Binder variants against the ethanolamine utilization protein EutQ

The target was EutQ: METILTGTLTKAGSIHKVVGGYVGLPPMNEPGTVAAIGDSLHNPEGSVMSAGFFELKASEPLVYTYTYDEMKVVIKGEFILTDQATGEVTHAKERDVLFFPKGTTVKFETPEYGLGFFTGERSFAP

The starting minibinder was: QLLPIEPAEFRKIDKQYQARILALGIRIAAAAKAGETPDPEDVRMFEALTDELDDFEKKFGGPRI

The predicted pose of the binder on its target:
Amino acid sequence: METILTGTLTKAGSIHKVVGGYVGLPPMNEPGTVAAIGDSLHNPEGSVMSAGFFELKASEPLVYTYTYDEMKVVIKGEFILTDQATGEVTHAKERDVLFFPKGTTVKFETPEYGLGFFTGERSFAP
Amino acid sequence: QLLPIEPAEFRKIDKQYQARILALGIRIAAAAKAGETPDPEDVRMFEALTDELDDFEKKFGGPRI
Repeated sequence: METILTGTLTKAGSIHKVVGGYVGLPPMNEPGTVAAIGDSLHNPEGSVMSAGFFELKASEPLVYTYTYDEMKVVIKGEFILTDQATGEVTHAKERDVLFFPKGTTVKFETPEYGLGFFTGERSFAP
Repeated sequence: QLLPIEPAEFRKIDKQYQARILALGIRIAAAAKAGETPDPEDVRMFEALTDELDDFEKKFGGPRI
């Protein structure tokens, strides 16, 4: 695999590993928001499954609509998440696990720094 | 393989979808909060537009967080 989104893929038998999964994440290129995003691994055949990392620094909020189901775990720092349809605010900190249902529009903020690992029911996105 | 698109054009279309999906999501959430069944047309359109946005993003790319 020749993706440049994150780390280096190694494979010995059936287990796939990416070394340095969130090292050098590419910028997200969202105006006003300081964020980086990259898929690390996916299931190349069979069930649709992709995984990667999302990094956010204090900046303008990021509003995102999920068109797929996704779970996240907070690896470092924290996120402030607002469900835009309900106004409900969720504070997520290190080791919190989150589910984002398909169709949900979320506002992402952090007071300083947030890093999440995610896996979603969607194709690998370089 | 992603199809080419100007970044500003992608963002414009993407935001238009997001706004429409969110507007329906607000109506659906309000009905549920009031203890009412959401309008089935709102639900149908919400799901259809979510799928259309997914198809658009699959074809033209964009970060998926």

All structures and changes in binding described here were predicted by computation, and none was measured.

Step 1 put methionine in place of Arg11, a residue in the binder's first helix that rested against the target's Pro31. With this replacement, predicted binding weakened greatly, and the starting design remained the current lead. The variant could not be placed reliably on the target. Methionine is long and flexible like arginine but uncharged, so the charged tip may have mattered.

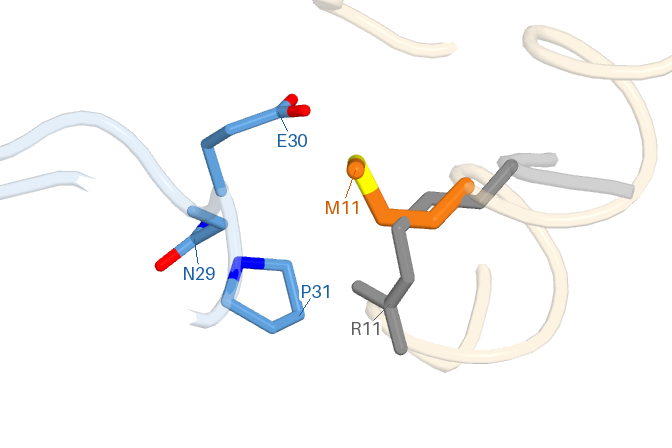
Methionine in place of Arg11 near target Asn29, Glu30 and Pro31, with the old side chain gray, the new one orange and target residues blue. The close-ups each come from a single predicted structure, whose polar contacts are dashed; the text goes by what most predictions agree on, which may be fewer bonds.

Step 2 put tyrosine in place of Phe46 and leucine in place of Arg64. Phe46, in the second helix, touched target Gly103. Arg64, in the binder's C-terminal tail, lay against target Tyr68, Arg122 and Ala125, and hydrogen-bonded to Thr67 and, through its own backbone, to Arg122. Per the model, the pair probably lowered affinity sharply, and it was dropped. No dependable bound arrangement emerged. Losing arginine's reach and polarity was a plausible cause, though the replacements were not separated.

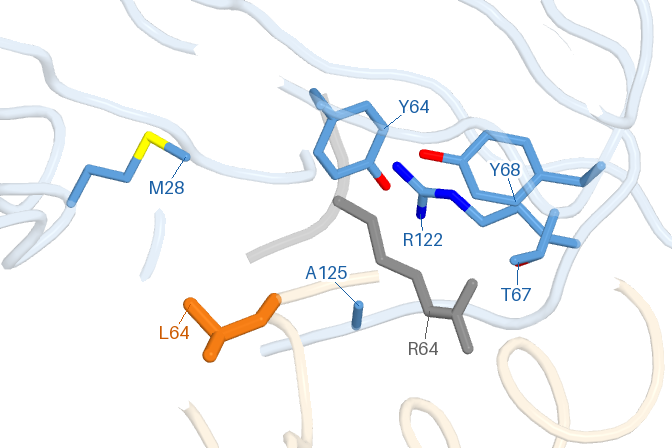
Leucine in place of Arg64, overlaid on the earlier design's pose, with target Met28, Tyr64, Thr67, Tyr68, Arg122 and Ala125.

Step 3 put leucine in place of Ile21, which met target Thr65 from the first helix. Introducing it lowered the binder's predicted affinity, so isoleucine stayed. Leucine only grazed Thr65, and the hydrogen bonds from binder Gln18 to target Thr65 and from binder Arg64 to target Thr67 disappeared. Isoleucine branches closer to the backbone, a shape that apparently seated the helix better on this strand.

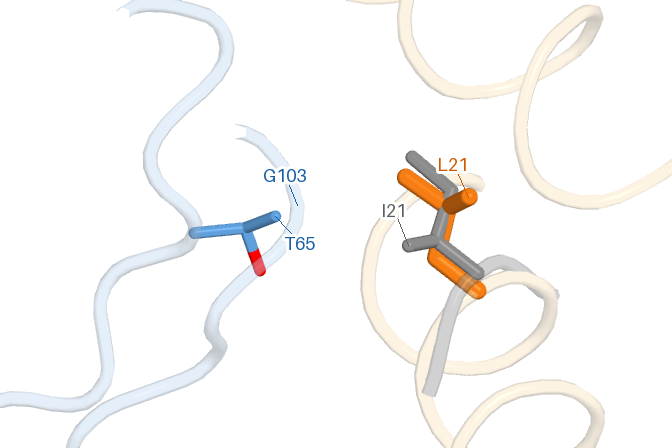
Leucine in place of Ile21, with target Thr65 and Gly103.

Step 4 combined leucine in place of Gln18 with asparagine in place of Arg64. Gln18, in the first helix, touched and hydrogen-bonded to target Thr65, while Arg64 contacted target Thr67, Tyr68, Arg122 and Ala125. With both replacements, modelled binding became far weaker, and neither was kept. The variant had no trustworthy position on the target. Leucine's side chain cannot hydrogen-bond and asparagine is much shorter than arginine, so either could have contributed.

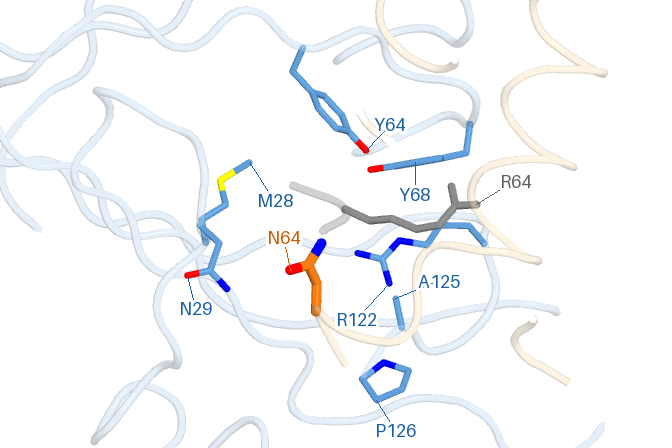
Asparagine in place of Arg64, overlaid on the earlier design's pose, with target residues including Tyr64, Tyr68, Arg122 and Ala125.

Step 5 put arginine in place of Glu57, a second-helix residue that only brushed target Thr67. Per the model, this probably boosted affinity, and the variant became the current lead. Arg57 lay against target Tyr64 and hydrogen-bonded to it and to the backbone of Thr65. Binder Gln18 also gained a bond to that backbone, although binder Leu53 lost contact with Thr65 and binder Arg64 lost its bond to Thr67. Arginine's length and hydrogen-bond donors likely let it engage a stretch of strand that glutamate could not.

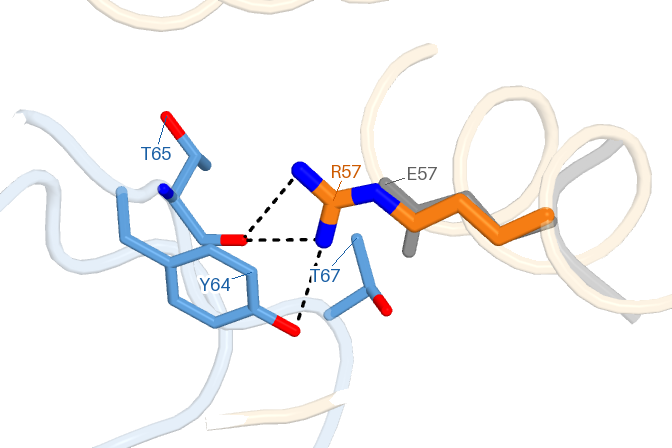
Arginine in place of Glu57, with target Tyr64, Thr65 and Thr67.

Step 6 put methionine in place of Gln18, which bonded to target Thr65, and glutamine in place of Leu53, which leaned on target Thr67 from the second helix. Introducing them cut computed affinity severely, and the current lead stood. The binder sat differently, with Met18 against target Tyr64 and Gln53 scarcely reaching Thr67. Removing hydrogen bonds and a nonpolar contact together may have loosened its hold on the strand.

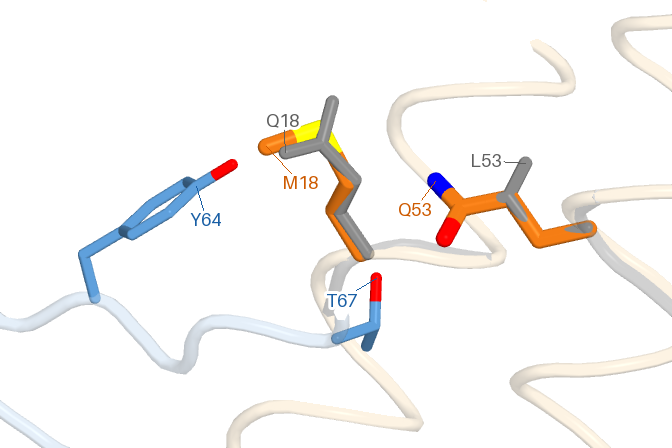
Methionine in place of Gln18 and glutamine in place of Leu53, with the old binder overlaid on the variant's pose, near target Tyr64 and Thr67.

Step 7 put tyrosine in place of Gln18, the partner of target Thr65, and valine in place of Ile65. At the tip of the binder's tail, Ile65 nestled among target Met28, Phe54, Leu62, Tyr64 and Phe108, its backbone hydrogen-bonded to Tyr68 and Lys72. With these replacements, predicted binding fell steeply, and both were discarded. The binder shifted: Tyr18 touched target Tyr64 and Thr65 and bonded to the latter's backbone, but Val65 made no lasting contact. Valine may have been too small for the hydrophobic pocket, or the bulky tyrosine may have displaced the binder.

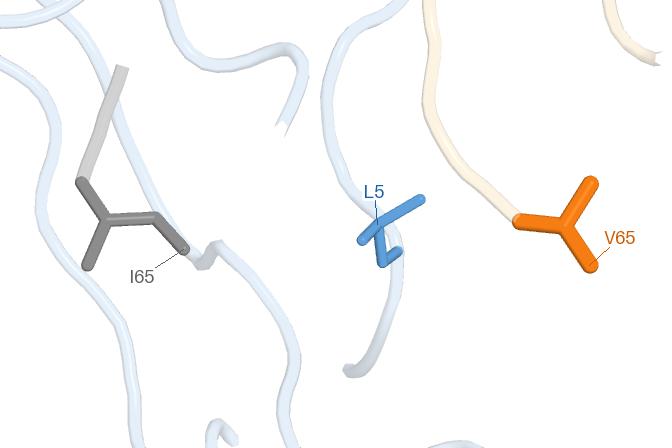
Valine in place of Ile65, with the old binder overlaid on the variant's pose, near target Leu5.

Step 8 put lysine in place of Ala34 in the first helix and tyrosine in place of Phe60 in the second. Neither original residue had a stable contact with the target. Per the model, the pair probably left affinity about the same, and it was not carried forward. The new side chains also stayed clear of the target, which likely explained the result.

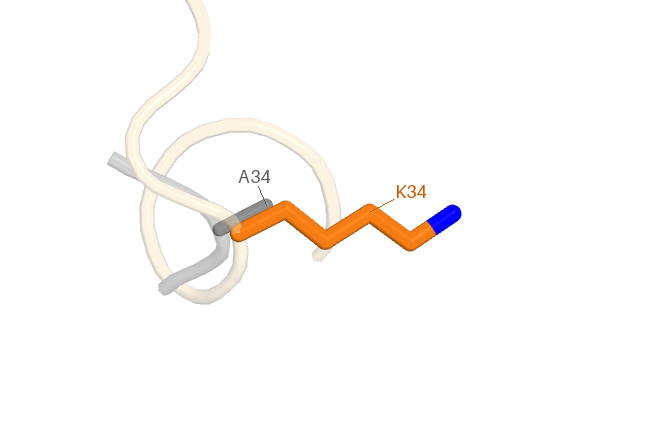
Lysine in place of Ala34, with no target residue close enough to draw.

Step 9 put tyrosine in place of Leu24 in the first helix and asparagine in place of Lys58 in the second, again at positions without a stable target contact. Introducing them raised predicted affinity, and both joined Arg57 in the current lead. Neither new residue engaged the target, so the contacts did not explain the gain, and neither could be credited alone.

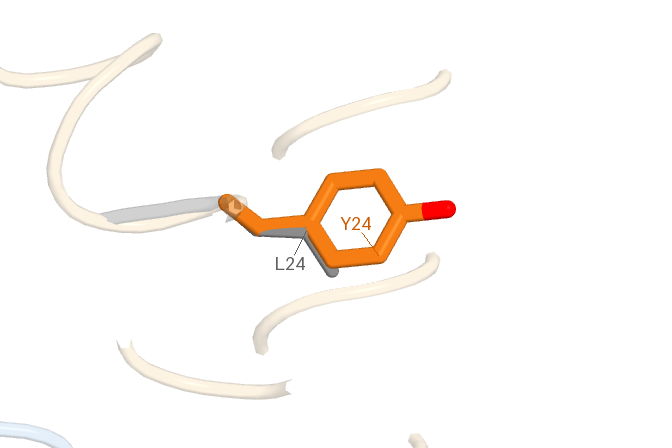
Tyrosine in place of Leu24, with no target residue close enough to draw.

Step 10 put histidine in place of Phe46, whose ring rested on target Gly103. With histidine, modelled binding held steady, and the current lead kept phenylalanine. His46 still touched Gly103 and added a hydrogen bond to its backbone, while binder Ile65 gained contact with target Ile37 and a backbone bond to Tyr66. The added bonds may only have repaid the cost of taking a polar ring out of water.

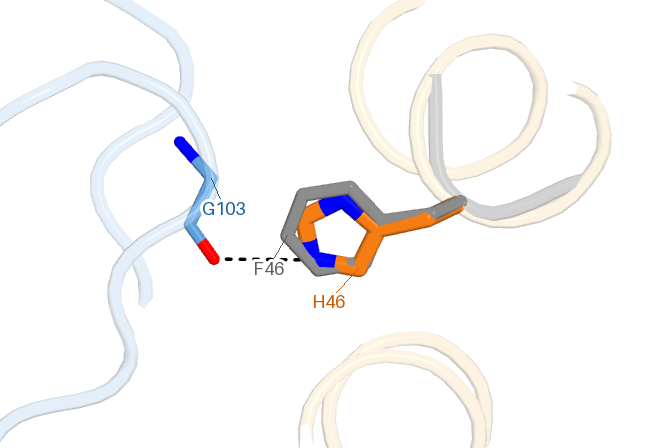
Histidine in place of Phe46, with target Gly103.

Step 11 put lysine in place of Ala32, a first-helix residue with no persistent target contact. Per the model, this probably did not alter affinity, and it was not retained. Lys32 found no partner on the target either, so its charge presumably stayed in solvent.

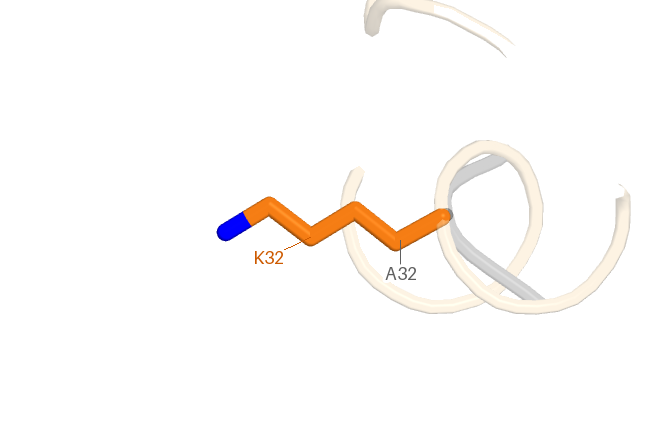
Lysine in place of Ala32, with no target residue close enough to draw.

Step 12 put isoleucine in place of Thr50, which sat in the second helix against target Thr67 and Lys102. Introducing it kept predicted affinity about level, and the current lead was unchanged. Ile50 preserved those contacts and also reached target Gly103. Both side chains branch next to the backbone, suggesting that shape mattered more here than threonine's hydroxyl.

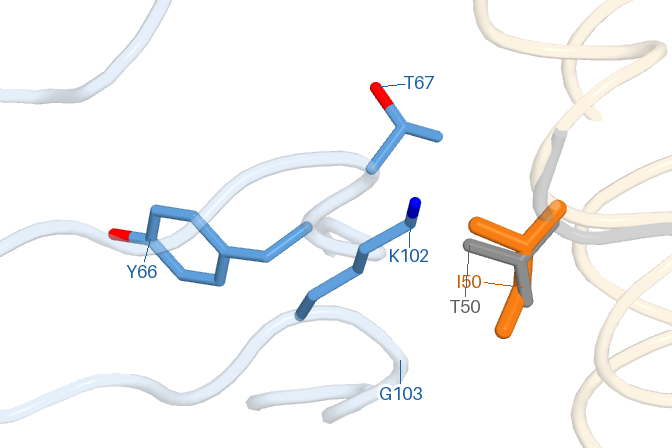
Isoleucine in place of Thr50, with target Tyr66, Thr67, Lys102 and Gly103.

Step 13 paired methionine in place of Gln18 with tyrosine in place of Arg64. In the current lead, Gln18 touched target Tyr64 and Thr65 and bonded to the latter's side chain and backbone. Arg64 lay against target Tyr68 and Arg122, with its backbone bonded to Arg122. With this pair, computed binding weakened, and the variant was set aside. Met18 kept the packing and Tyr64 of the binder extended it to target Ala125, but both positions lost their hydrogen bonds. Packing alone apparently did not compensate.

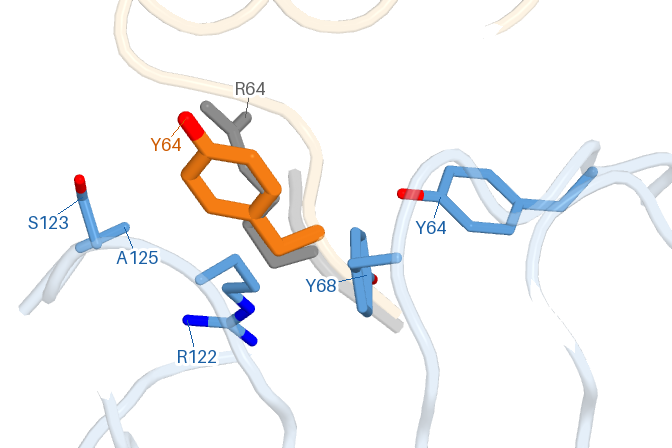
Tyrosine in place of binder Arg64, with target Tyr64, Tyr68, Arg122, Ser123 and Ala125.

Step 14 put arginine in place of Phe10, a first-helix residue that had no consistent contact with the target. Per the model, the replacement probably increased affinity, and it entered the current lead. Arg10 itself stayed off the target, but its neighbor Arg11 gained a salt bridge to target Glu30, while binder Gln18 lost contact with target Tyr64. The benefit seemed indirect, perhaps from a small adjustment of the helix or from more positive charge facing an acidic target.

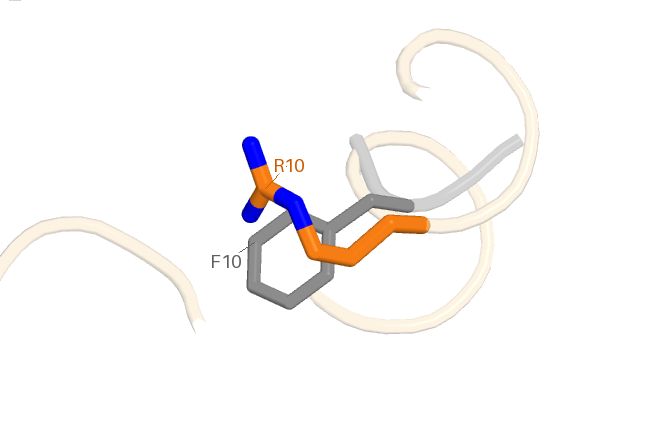
Arginine in place of Phe10, with no target residue close enough to draw.

Step 15 tested tyrosine in place of Arg64 on its own. The arginine touched target Tyr68, Arg122 and Ala125, and its backbone bonded to Arg122. Introducing tyrosine lowered expected affinity, so arginine stayed. The ring touched the same residues, but the backbone bond vanished and binder Pro63 came away from target Met28. Arginine probably positioned the tail well enough to outweigh any repulsion from Arg122. This replacement could therefore have accounted for the loss in step 13.

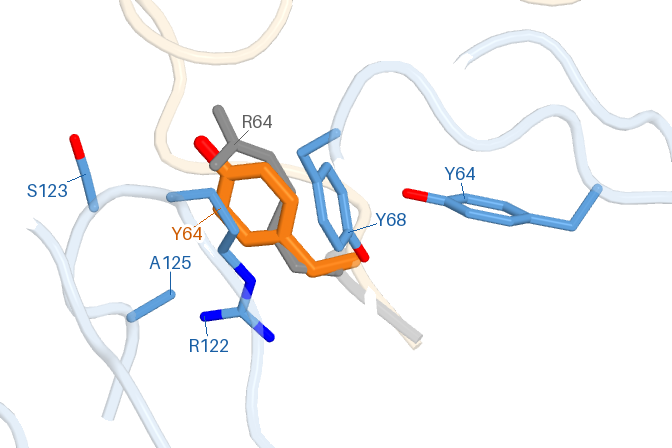
Tyrosine in place of binder Arg64, with target Tyr64, Tyr68, Arg122, Ser123 and Ala125.

Step 16 returned to isoleucine in place of Thr50, which still met target Thr67 and Lys102, this time with Arg10 present. With isoleucine, predicted binding was essentially unchanged, and threonine was retained. Ile50 again added contact with target Gly103, while the salt bridge from binder Arg11 to target Glu30 was lost. Either these effects cancelled or neither counted for much.

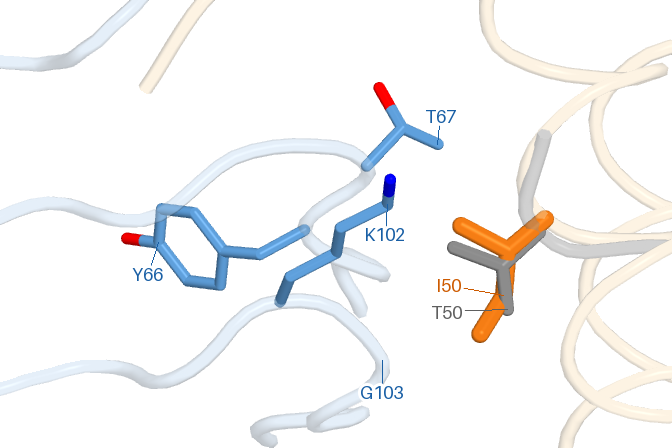
Isoleucine in place of Thr50, with target Tyr66, Thr67, Lys102 and Gly103.

Step 17 put isoleucine in place of Asp54 and leucine in place of Arg57, both in the second helix. Asp54 touched and hydrogen-bonded to target Thr67, and Arg57 bonded to target Tyr64 and the backbone of Thr65. Per the model, the pair probably reduced affinity by a wide margin, and it was rejected. Ile54 still touched Thr67 and Leu57 only skimmed it, leaving neither with a hydrogen bond. Binder Ile65 gained contact with target Ile37 and a backbone bond to Tyr66. The strand seemed to need polar partners here, although each replacement's share was unresolved.

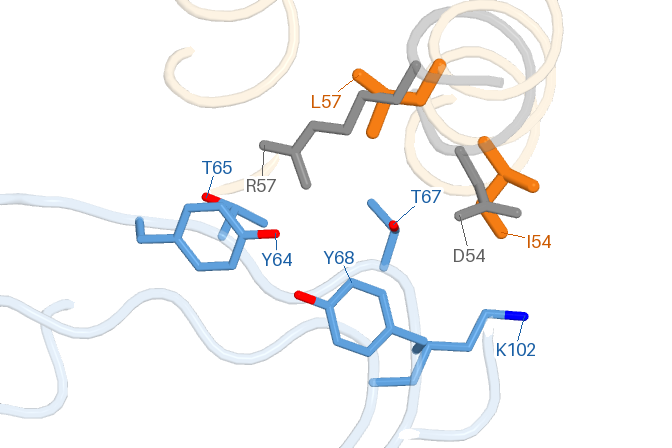
Isoleucine in place of Asp54 and leucine in place of Arg57, with target Tyr64, Thr65, Thr67, Tyr68 and Lys102.

Step 18 revisited histidine in place of Phe46, the ring over target Gly103, now with Arg10 present. Introducing it left computed affinity about where it was, and the current lead stood. His46 again touched Gly103 and bonded to its backbone. Binder Gln18 regained contact with target Tyr64, and binder Arg11 lost its salt bridge to target Glu30. Either ring appeared to serve, and the bridge again looked dispensable.

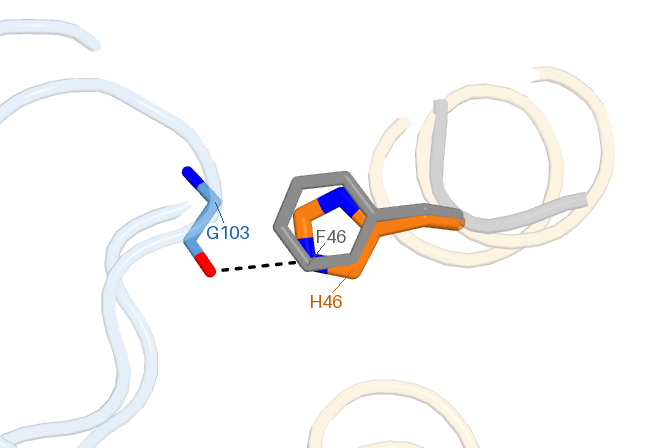
Histidine in place of Phe46, with target Gly103.

The best design overall came from step 14 and was predicted to bind far better than the start. It carried arginine in place of Phe10, tyrosine in place of Leu24, arginine in place of Glu57 and asparagine in place of Lys58, and its interface was modelled with confidence.

Its sequence was: QLLPIEPAERRKIDKQYQARILAYGIRIAAAAKAGETPDPEDVRMFEALTDELDDFRNKFGGPRI

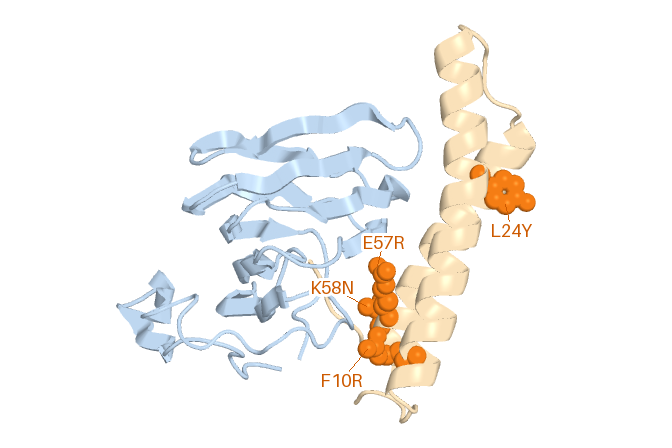
The whole final complex, with the target pale blue, the binder pale orange and side chains that differ from the start as orange spheres.

The predictions favored a binder that met the target's strand and loop at Tyr64, Thr65 and Thr67 with hydrogen-bonding side chains: arginine at binder position 57 and, on less direct evidence, glutamine at 18 and aspartate at 54. Beside them, binder Ile21 and Leu53 supplied nonpolar packing, with isoleucine preferred to leucine at 21. In the tail, the favored arrangement placed Ile65 in the target's hydrophobic pocket and Arg64 against target Tyr68 and Arg122. Arginine was also favored at binder position 11, near target Glu30 and Pro31. Position 46 accepted phenylalanine or histidine, and position 50 threonine or isoleucine. Binder Arg10, and Tyr24 together with Asn58, helped without directly engaging the target.

The predictions argued against methionine at 11, against tyrosine at 64 even though it removed a like-charge pairing, and against making 54 and 57 both nonpolar. Every variant that replaced binder Gln18, Leu53 or Ile65 also fared worse, though always with a second replacement alongside.